The target is a bacterial YubB ferredoxin-like domain-containing protein.

Target sequence: MPNWCLNKLTVEHSDPAMVDRFEQTYNAGKTCNEFIPMPEHIGDEWFDWCVDNWGTKWDIGADIGTDKEERYGLKATRVGNQISCSFDSAWSPPIGLYEKLVELGYNVKASYFEPGMAFCGIYDNGFDNYIEYTNKDMIPVALWNEFDMEHFFSDDEIEA

Starting binder sequence: GPSPAEWRRFNEALYVQLPRLVRQGRRRGETPAEIQARSARMFRKVLRQLLPSVRFSDQAIDDYVDAFIDRH

In silico complex, binder last:
Amino acid sequence: MPNWCLNKLTVEHSDPAMVDRFEQTYNAGKTCNEFIPMPEHIGDEWFDWCVDNWGTKWDIGADIGTDKEERYGLKATRVGNQISCSFDSAWSPPIGLYEKLVELGYNVKASYFEPGMAFCGIYDNGFDNYIEYTNKDMIPVALWNEFDMEHFFSDDEIEA
Amino acid sequence: GPSPAEWRRFNEALYVQLPRLVRQGRRRGETPAEIQARSARMFRKVLRQLLPSVRFSDQAIDDYVDAFIDRH
Repeated sequence: MPNWCLNKLTVEHSDPAMVDRFEQTYNAGKTCNEFIPMPEHIGDEWFDWCVDNWGTKWDIGADIGTDKEERYGLKATRVGNQISCSFDSAWSPPIGLYEKLVELGYNVKASYFEPGMAFCGIYDNGFDNYIEYTNKDMIPVALWNEFDMEHFFSDDEIEA
Repeated sequence: GPSPAEWRRFNEALYVQLPRLVRQGRRRGETPAEIQARSARMFRKVLRQLLPSVRFSDQAIDDYVDAFIDRH
């Protein structure tokens, strides 16, 4: 079982068909494969290929993961031309997907947090502000609050 | 020592994290030394988290990371 990277993603596009495309494939759990299709005959090279092209081991979207239950907010939320979603990814954020989305004209903003390897960051339209932290003071307040990070630190780490 | 499954998980984590850090560093215009330092730091985090009973010398880690960067 990988370390789970926590993600919050907002995408928007001025073309309603592109917003539909993201929403449909995200809700089907096949987002990476829609925008960066895995080759049909990849065989045993699938892991290296997914890492190199998607930026993470497995696809992302609604109903992905071993602990998924029907919960409020598991599907994408759409308001106008904007879609917001939360998902887990294996080991790392799917930066390859985000780069492809930007190439296709989406505005992309995402936050990510991997507590096992102690990194977090914000991806904003091609800029990946990656933070490798050793203590809570290195983490922007916005990310701390967004992921409720206190739960991932010991009492000693909080009061140091 | 660590089980085959523990070694596989360690290698999987490295094969995800190190290429990402190398690509990020190149995109940001980091020097080769900066990329190497960040990659070696990540190697040590992965090792400490996933194989806490295993020790590698600093030289062994540097050699692995250098070889990894050369391939990517």

All structures and outcomes described here were predicted by computation rather than measured.

## Mutant L21Y

Bearing the L21Y substitution, the binder was predicted to bind less strongly than the starting design, which remained the running best. Leu21, on the binder's first helix, had rested against the target's Tyr130. Tyrosine lay against the target's Glu132 instead, and the binder's Gln17 and Lys45 lost some packing, suggesting that the larger ring disturbed its neighbours.

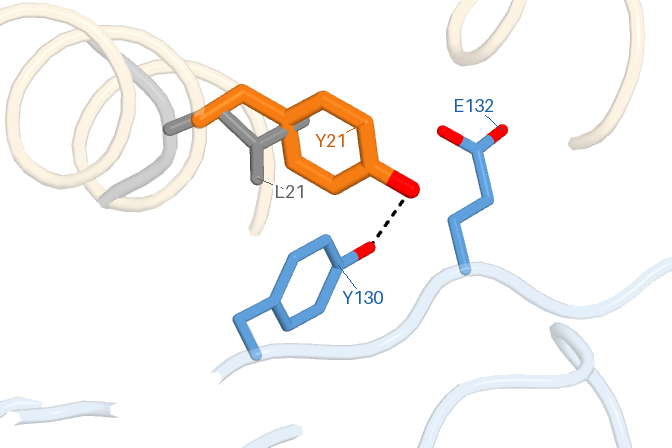
L21Y, with the old side chain in gray, the new one in orange, and the target's Tyr130 and Glu132 in blue. In every panel, a dashed line is a polar contact in that particular model; the text goes by what most predictions agree on, which may be fewer bonds.

## Mutant R41Y

In the prediction, the R41Y mutant looked like a worse binder than the running best. Arg41, on the binder's second helix, had formed a salt bridge with the target's Glu132. The neutral tyrosine only grazed that residue and Thr134, apparently gaining too little to replace the charge pair.

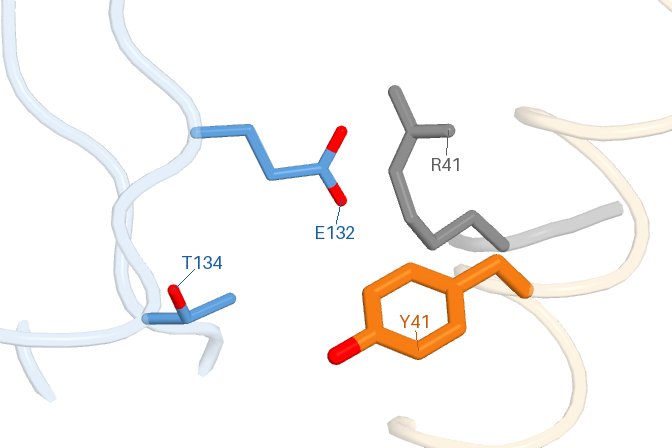
R41Y beside the target's Glu132 and Thr134.

## Mutant Q49V

For the Q49V mutant, predicted binding improved, and the mutation was carried forward. On the binder's second helix, Gln49 had touched the target's Gly116 and Met117, whereas valine touched only Met117. A compact hydrocarbon side chain may have suited the nonpolar methionine better than a flexible amide did.

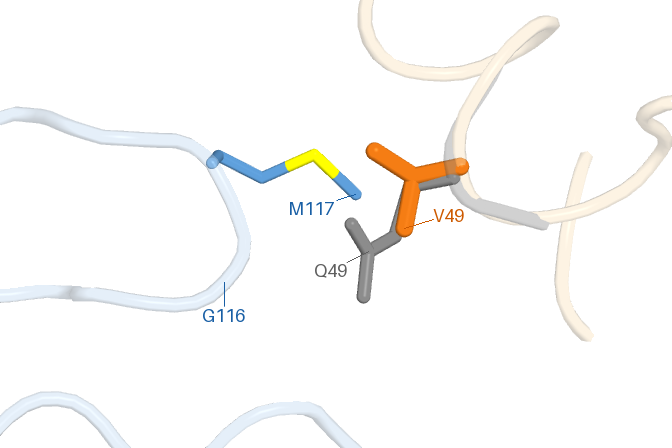
Q49V with the target's Gly116 and Met117.

## Mutant R28I

Where R28I was made, computed affinity climbed, and the mutation joined Q49V in the running best. Arg28, on the binder's first helix, had hydrogen-bonded to the backbone of the target's Asp128, while isoleucine made no lasting contact. The benefit may have been indirect: the binder's Gln24 shifted its hydrogen bond from the side chain of Asp128 to its backbone, and the binder's Arg20 settled against the target's Ser92 and Pro93.

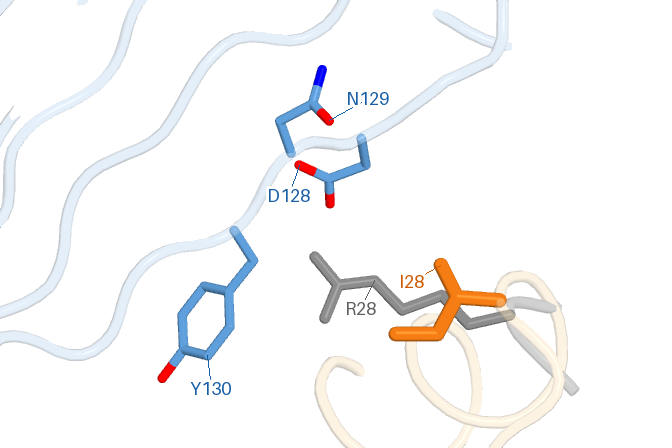
R28I near the target's Asp128, Asn129 and Tyr130.

## Mutant Q24L

With the Q24L substitution, the binder was predicted to bind with about the same strength, and glutamine was retained. Leucine at this first-helix position still lay against the target's Asp128 and Tyr130 but could not hydrogen-bond to the Asp128 backbone. Either that bond contributed little or nonpolar contact compensated for it.

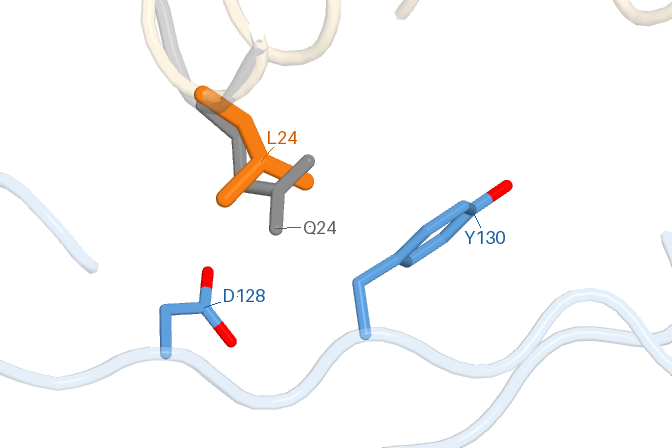
Q24L beside the target's Asp128 and Tyr130.

## Mutant R41E

As modelled, the R41E mutant looked like a weaker binder than the running best and was set aside. Reversing the charge removed the salt bridge to the target's Glu132, and the binder's Arg20 and Gln24 lost their recently gained contacts. Together with R41Y, this suggested that position 41 benefited from a positive charge.

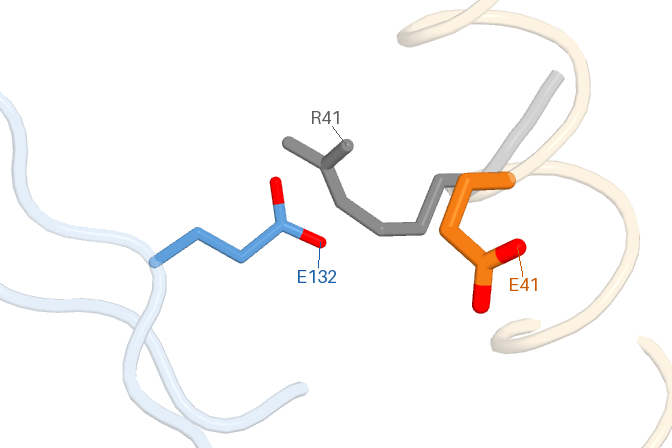
R41E with the target's Glu132.

## Mutant R20H

For the R20H mutant, modelled binding improved, making it the running best. Arg20, on the binder's first helix, had lain against the target's Ser92, Pro93 and Phe119. Histidine hydrogen-bonded to the target's Ser92 and Asp128 and nestled among Pro93, Ile95, Tyr112 and Tyr130, while the binder's Gln17 also gained contacts. A compact ring with polar nitrogens seemed well matched to a site offering both nonpolar walls and hydrogen-bond partners.

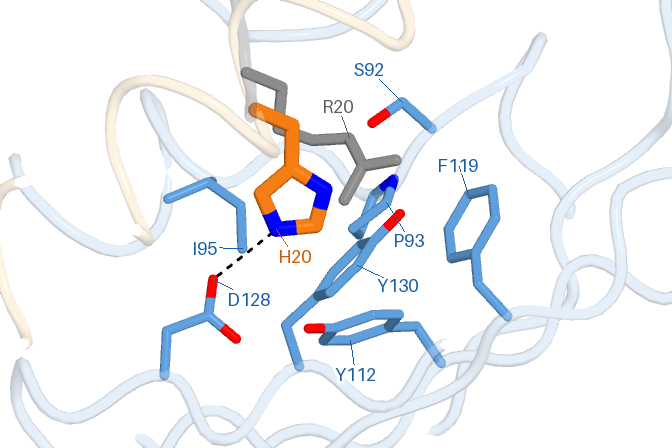
R20H among the target's Ser92, Pro93, Ile95, Tyr112, Phe119, Asp128 and Tyr130.

## Mutant K45I

Where K45I was introduced, predicted affinity slipped, so lysine stayed. On the binder's second helix, Lys45 had formed a salt bridge with the target's Glu132 and a hydrogen bond to the backbone of Met117, lying against both residues. Isoleucine preserved only the nonpolar contact with Met117, and the binder's His20 lost its bond to the target's Ser92. The missing polar interactions probably explained the decline.

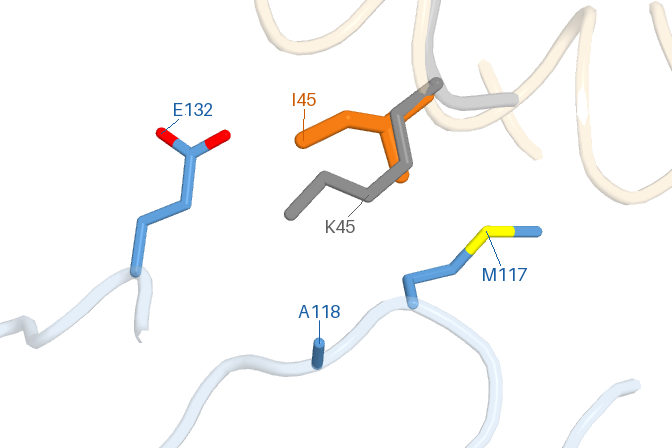
K45I beside the target's Met117, Ala118 and Glu132.

## Mutant P19I

Bearing the P19I substitution, the binder was predicted to bind more strongly and became the running best. The binder's Pro19 had scarcely reached the target's Val51, whereas isoleucine sat against it. The binder's Tyr15 and Arg23 gained hydrogen bonds to the target's Asp52, although its Gln17 lost the contacts acquired with R20H. Besides adding nonpolar contact, replacing proline may have steadied the first helix by supplying a backbone hydrogen-bond donor.

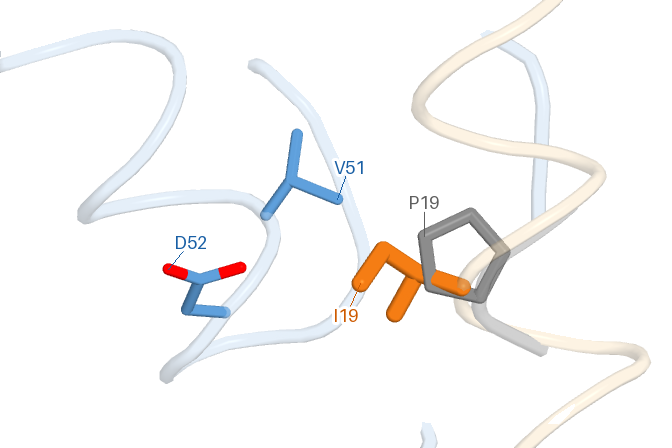
P19I with the target's Val51 and Asp52.

## Mutant Q17G

The Q17G mutant looked neither better nor worse than the running best in the prediction, and was not adopted. Gln17, on the binder's first helix, had hydrogen-bonded to the backbone of the target's Trp91 and touched Phe119; glycine did neither. Elsewhere, the binder's Val16 reached the target's Ser92, and the binder's Arg38 replaced Arg41 as a partner for the target's Glu132. These shifts may have offset any loss.

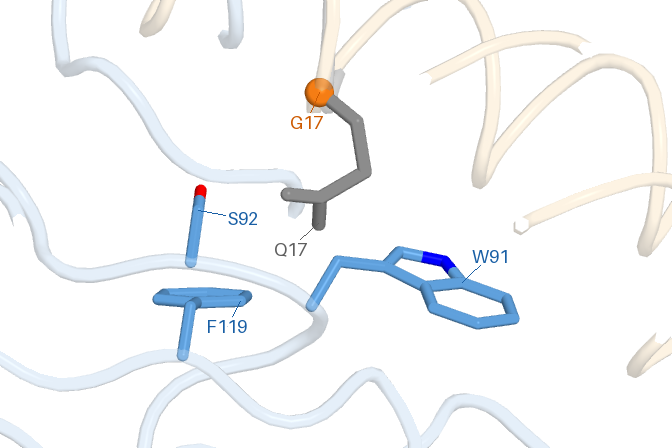
Q17G near the target's Trp91, Ser92 and Phe119.

## Mutant Q17L

For the Q17L mutant, computed binding persisted essentially unchanged, and the running best stood. Leucine gave up the hydrogen bond to the target's Trp91 but touched Met117 as well as Phe119, apparently an even exchange of polar for nonpolar contact.

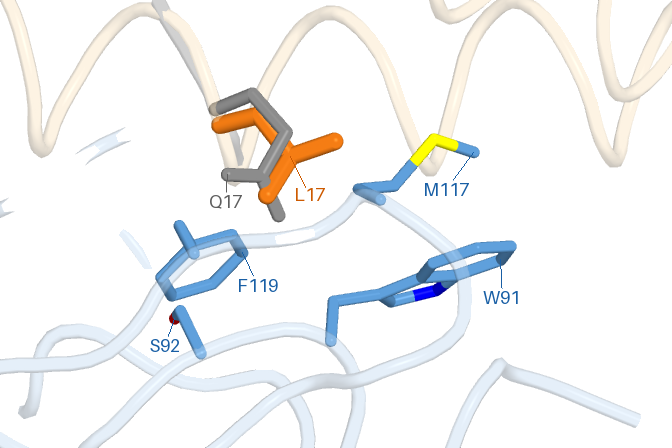
Q17L with the target's Trp91, Ser92, Met117 and Phe119.

## Mutant L50I

Where L50I was made, predicted affinity was roughly preserved, and leucine was kept. Both isomers reached from the binder's second helix to the target's Trp91 and Met117, so this nonpolar patch seemed indifferent to where the side chain branched.

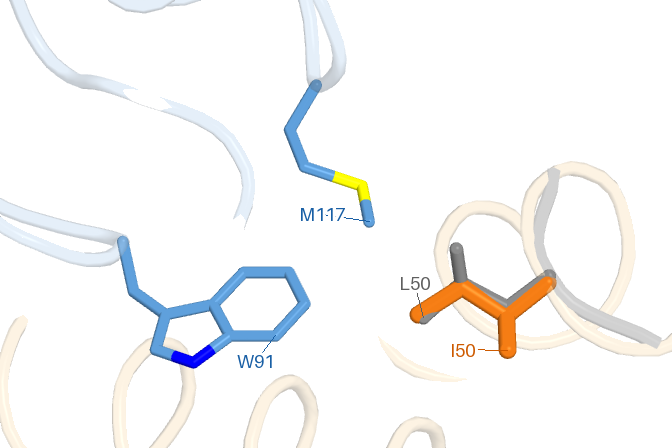
L50I beside the target's Trp91 and Met117.

## Mutant H20V

Carrying the H20V substitution, the binder was expected to bind less strongly, and histidine remained. Valine still touched the target's Tyr130 but lost Pro93, Ile95, Tyr112 and the hydrogen bond to Asp128. The binder's Val16, Gln17 and Gln24 also lost contacts. Valine was probably too short to fill the site, and it offered no polar group.

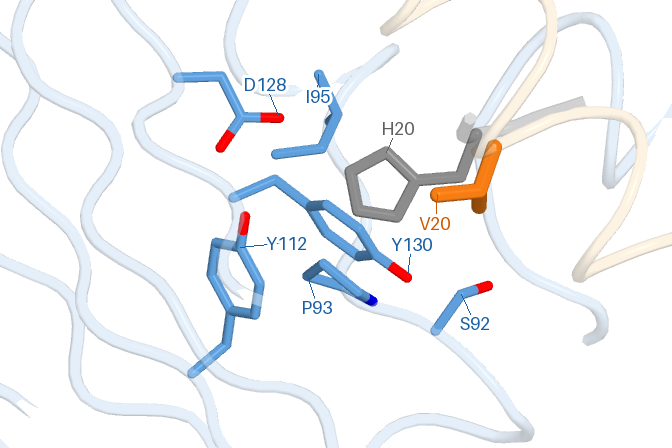
H20V among the target's Ser92, Pro93, Ile95, Tyr112, Asp128 and Tyr130.

## Mutant R27N

As modelled, the R27N mutant looked about equal to the running best and was not carried forward. Arg27, on the binder's first helix, had formed a salt bridge with the target's Glu99. Asparagine instead hydrogen-bonded to the backbone of the target's Gly126, suggesting that the bridge was either replaceable or of little value.

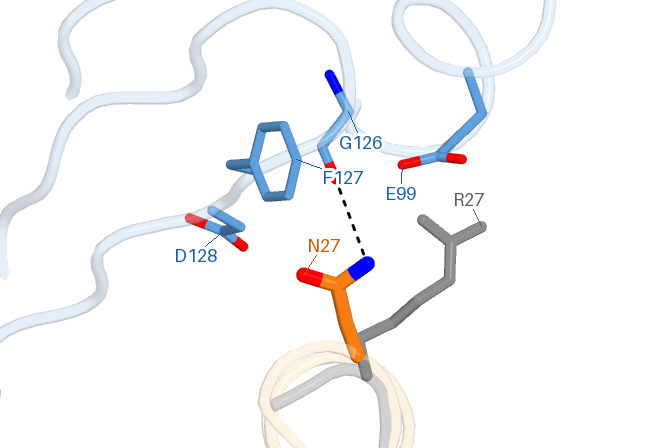
R27N near the target's Glu99, Gly126, Phe127 and Asp128.

## Mutant Q17Y

For the Q17Y mutant, predicted binding stayed about the same, and glutamine was again retained. Tyrosine exchanged the hydrogen bond to the target's Trp91 backbone for one to Asn3, and lay against Trp91, Met117 and Phe119. Since glycine and leucine had fared similarly, the extent of contact at this position seemed to matter little.

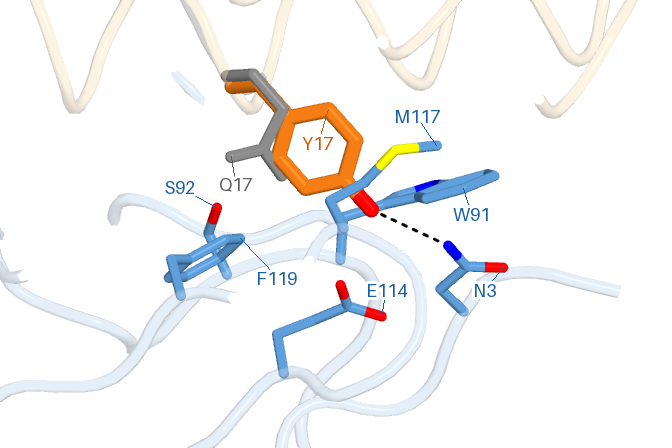
Q17Y with the target's Asn3, Trp91, Ser92, Glu114, Met117 and Phe119.

## Mutant R27S

Where R27S was introduced, computed affinity held roughly steady, leaving the running best in place. Serine lost the salt bridge to the target's Glu99 and found no stable partner. With nothing to replace it this time, the bridge appeared dispensable, perhaps because water could satisfy the separated charges.

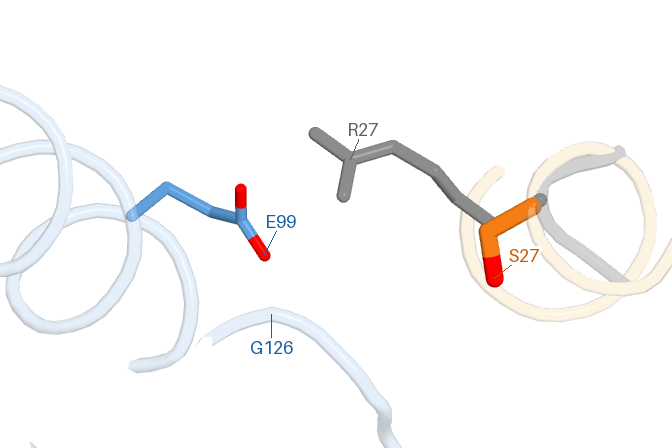
R27S near the target's Glu99 and Gly126.

## Mutant R23N

Bearing the R23N substitution, the binder was predicted to bind about as strongly as the running best, and arginine was kept. Arg23, on the binder's first helix, had leaned against the target's Asp52 and hydrogen-bonded to its backbone. The shorter asparagine made no persistent contact, which implied that those interactions had added little.

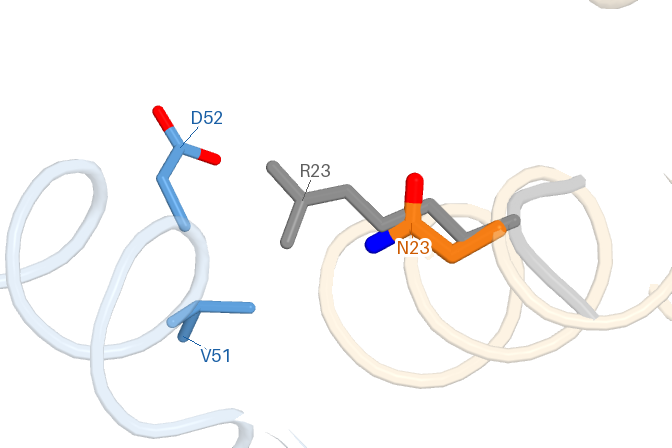
R23N with the target's Val51 and Asp52.

## The resulting design and the target's preferences

The best design combined P19I/R20H/R28I/Q49V. It was predicted to bind far better than the starting design, and its interface was modelled with confidence.

Final binder sequence: GPSPAEWRRFNEALYVQLIHLVRQGRRIGETPAEIQARSARMFRKVLRVLLPSVRFSDQAIDDYVDAFIDRH

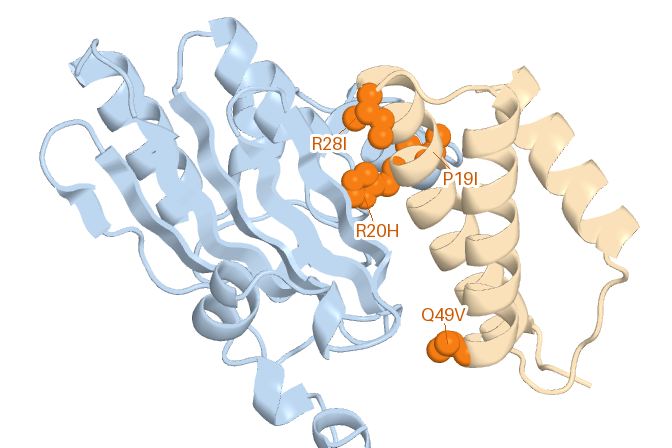
The final complex, with the target in pale blue, the binder in pale orange and the P19I/R20H/R28I/Q49V side chains as orange spheres.

On the binder's first helix, the predictions favored histidine at position 20, where it combined a hydrogen bond to the target's Asp128 with a fit among Pro93, Ile95, Tyr112 and Tyr130. They also favored aliphatic neighbours: isoleucine at 19 against the target's Val51, and leucine at 21 against its Tyr130. Isoleucine was preferred to arginine at 28, probably for indirect reasons. The binder's Arg9, Glu12, Ala13, Tyr15 and Val16 covered the surface around the target's Phe47 and Trp91, but were never varied.

On the second helix, the predictions favored positive side chains at 41 and 45 facing the target's Glu132, and aliphatic ones around its Met117, with valine at 49 and either leucine or isoleucine at 50. Binder positions 17, 23, 24 and 27 tolerated each replacement tried, despite losing polar contacts. The changes to avoid, by these predictions, were proline at 19, arginine or valine at 20, tyrosine at 21, and removal or reversal of the positive charges opposite the target's Glu132.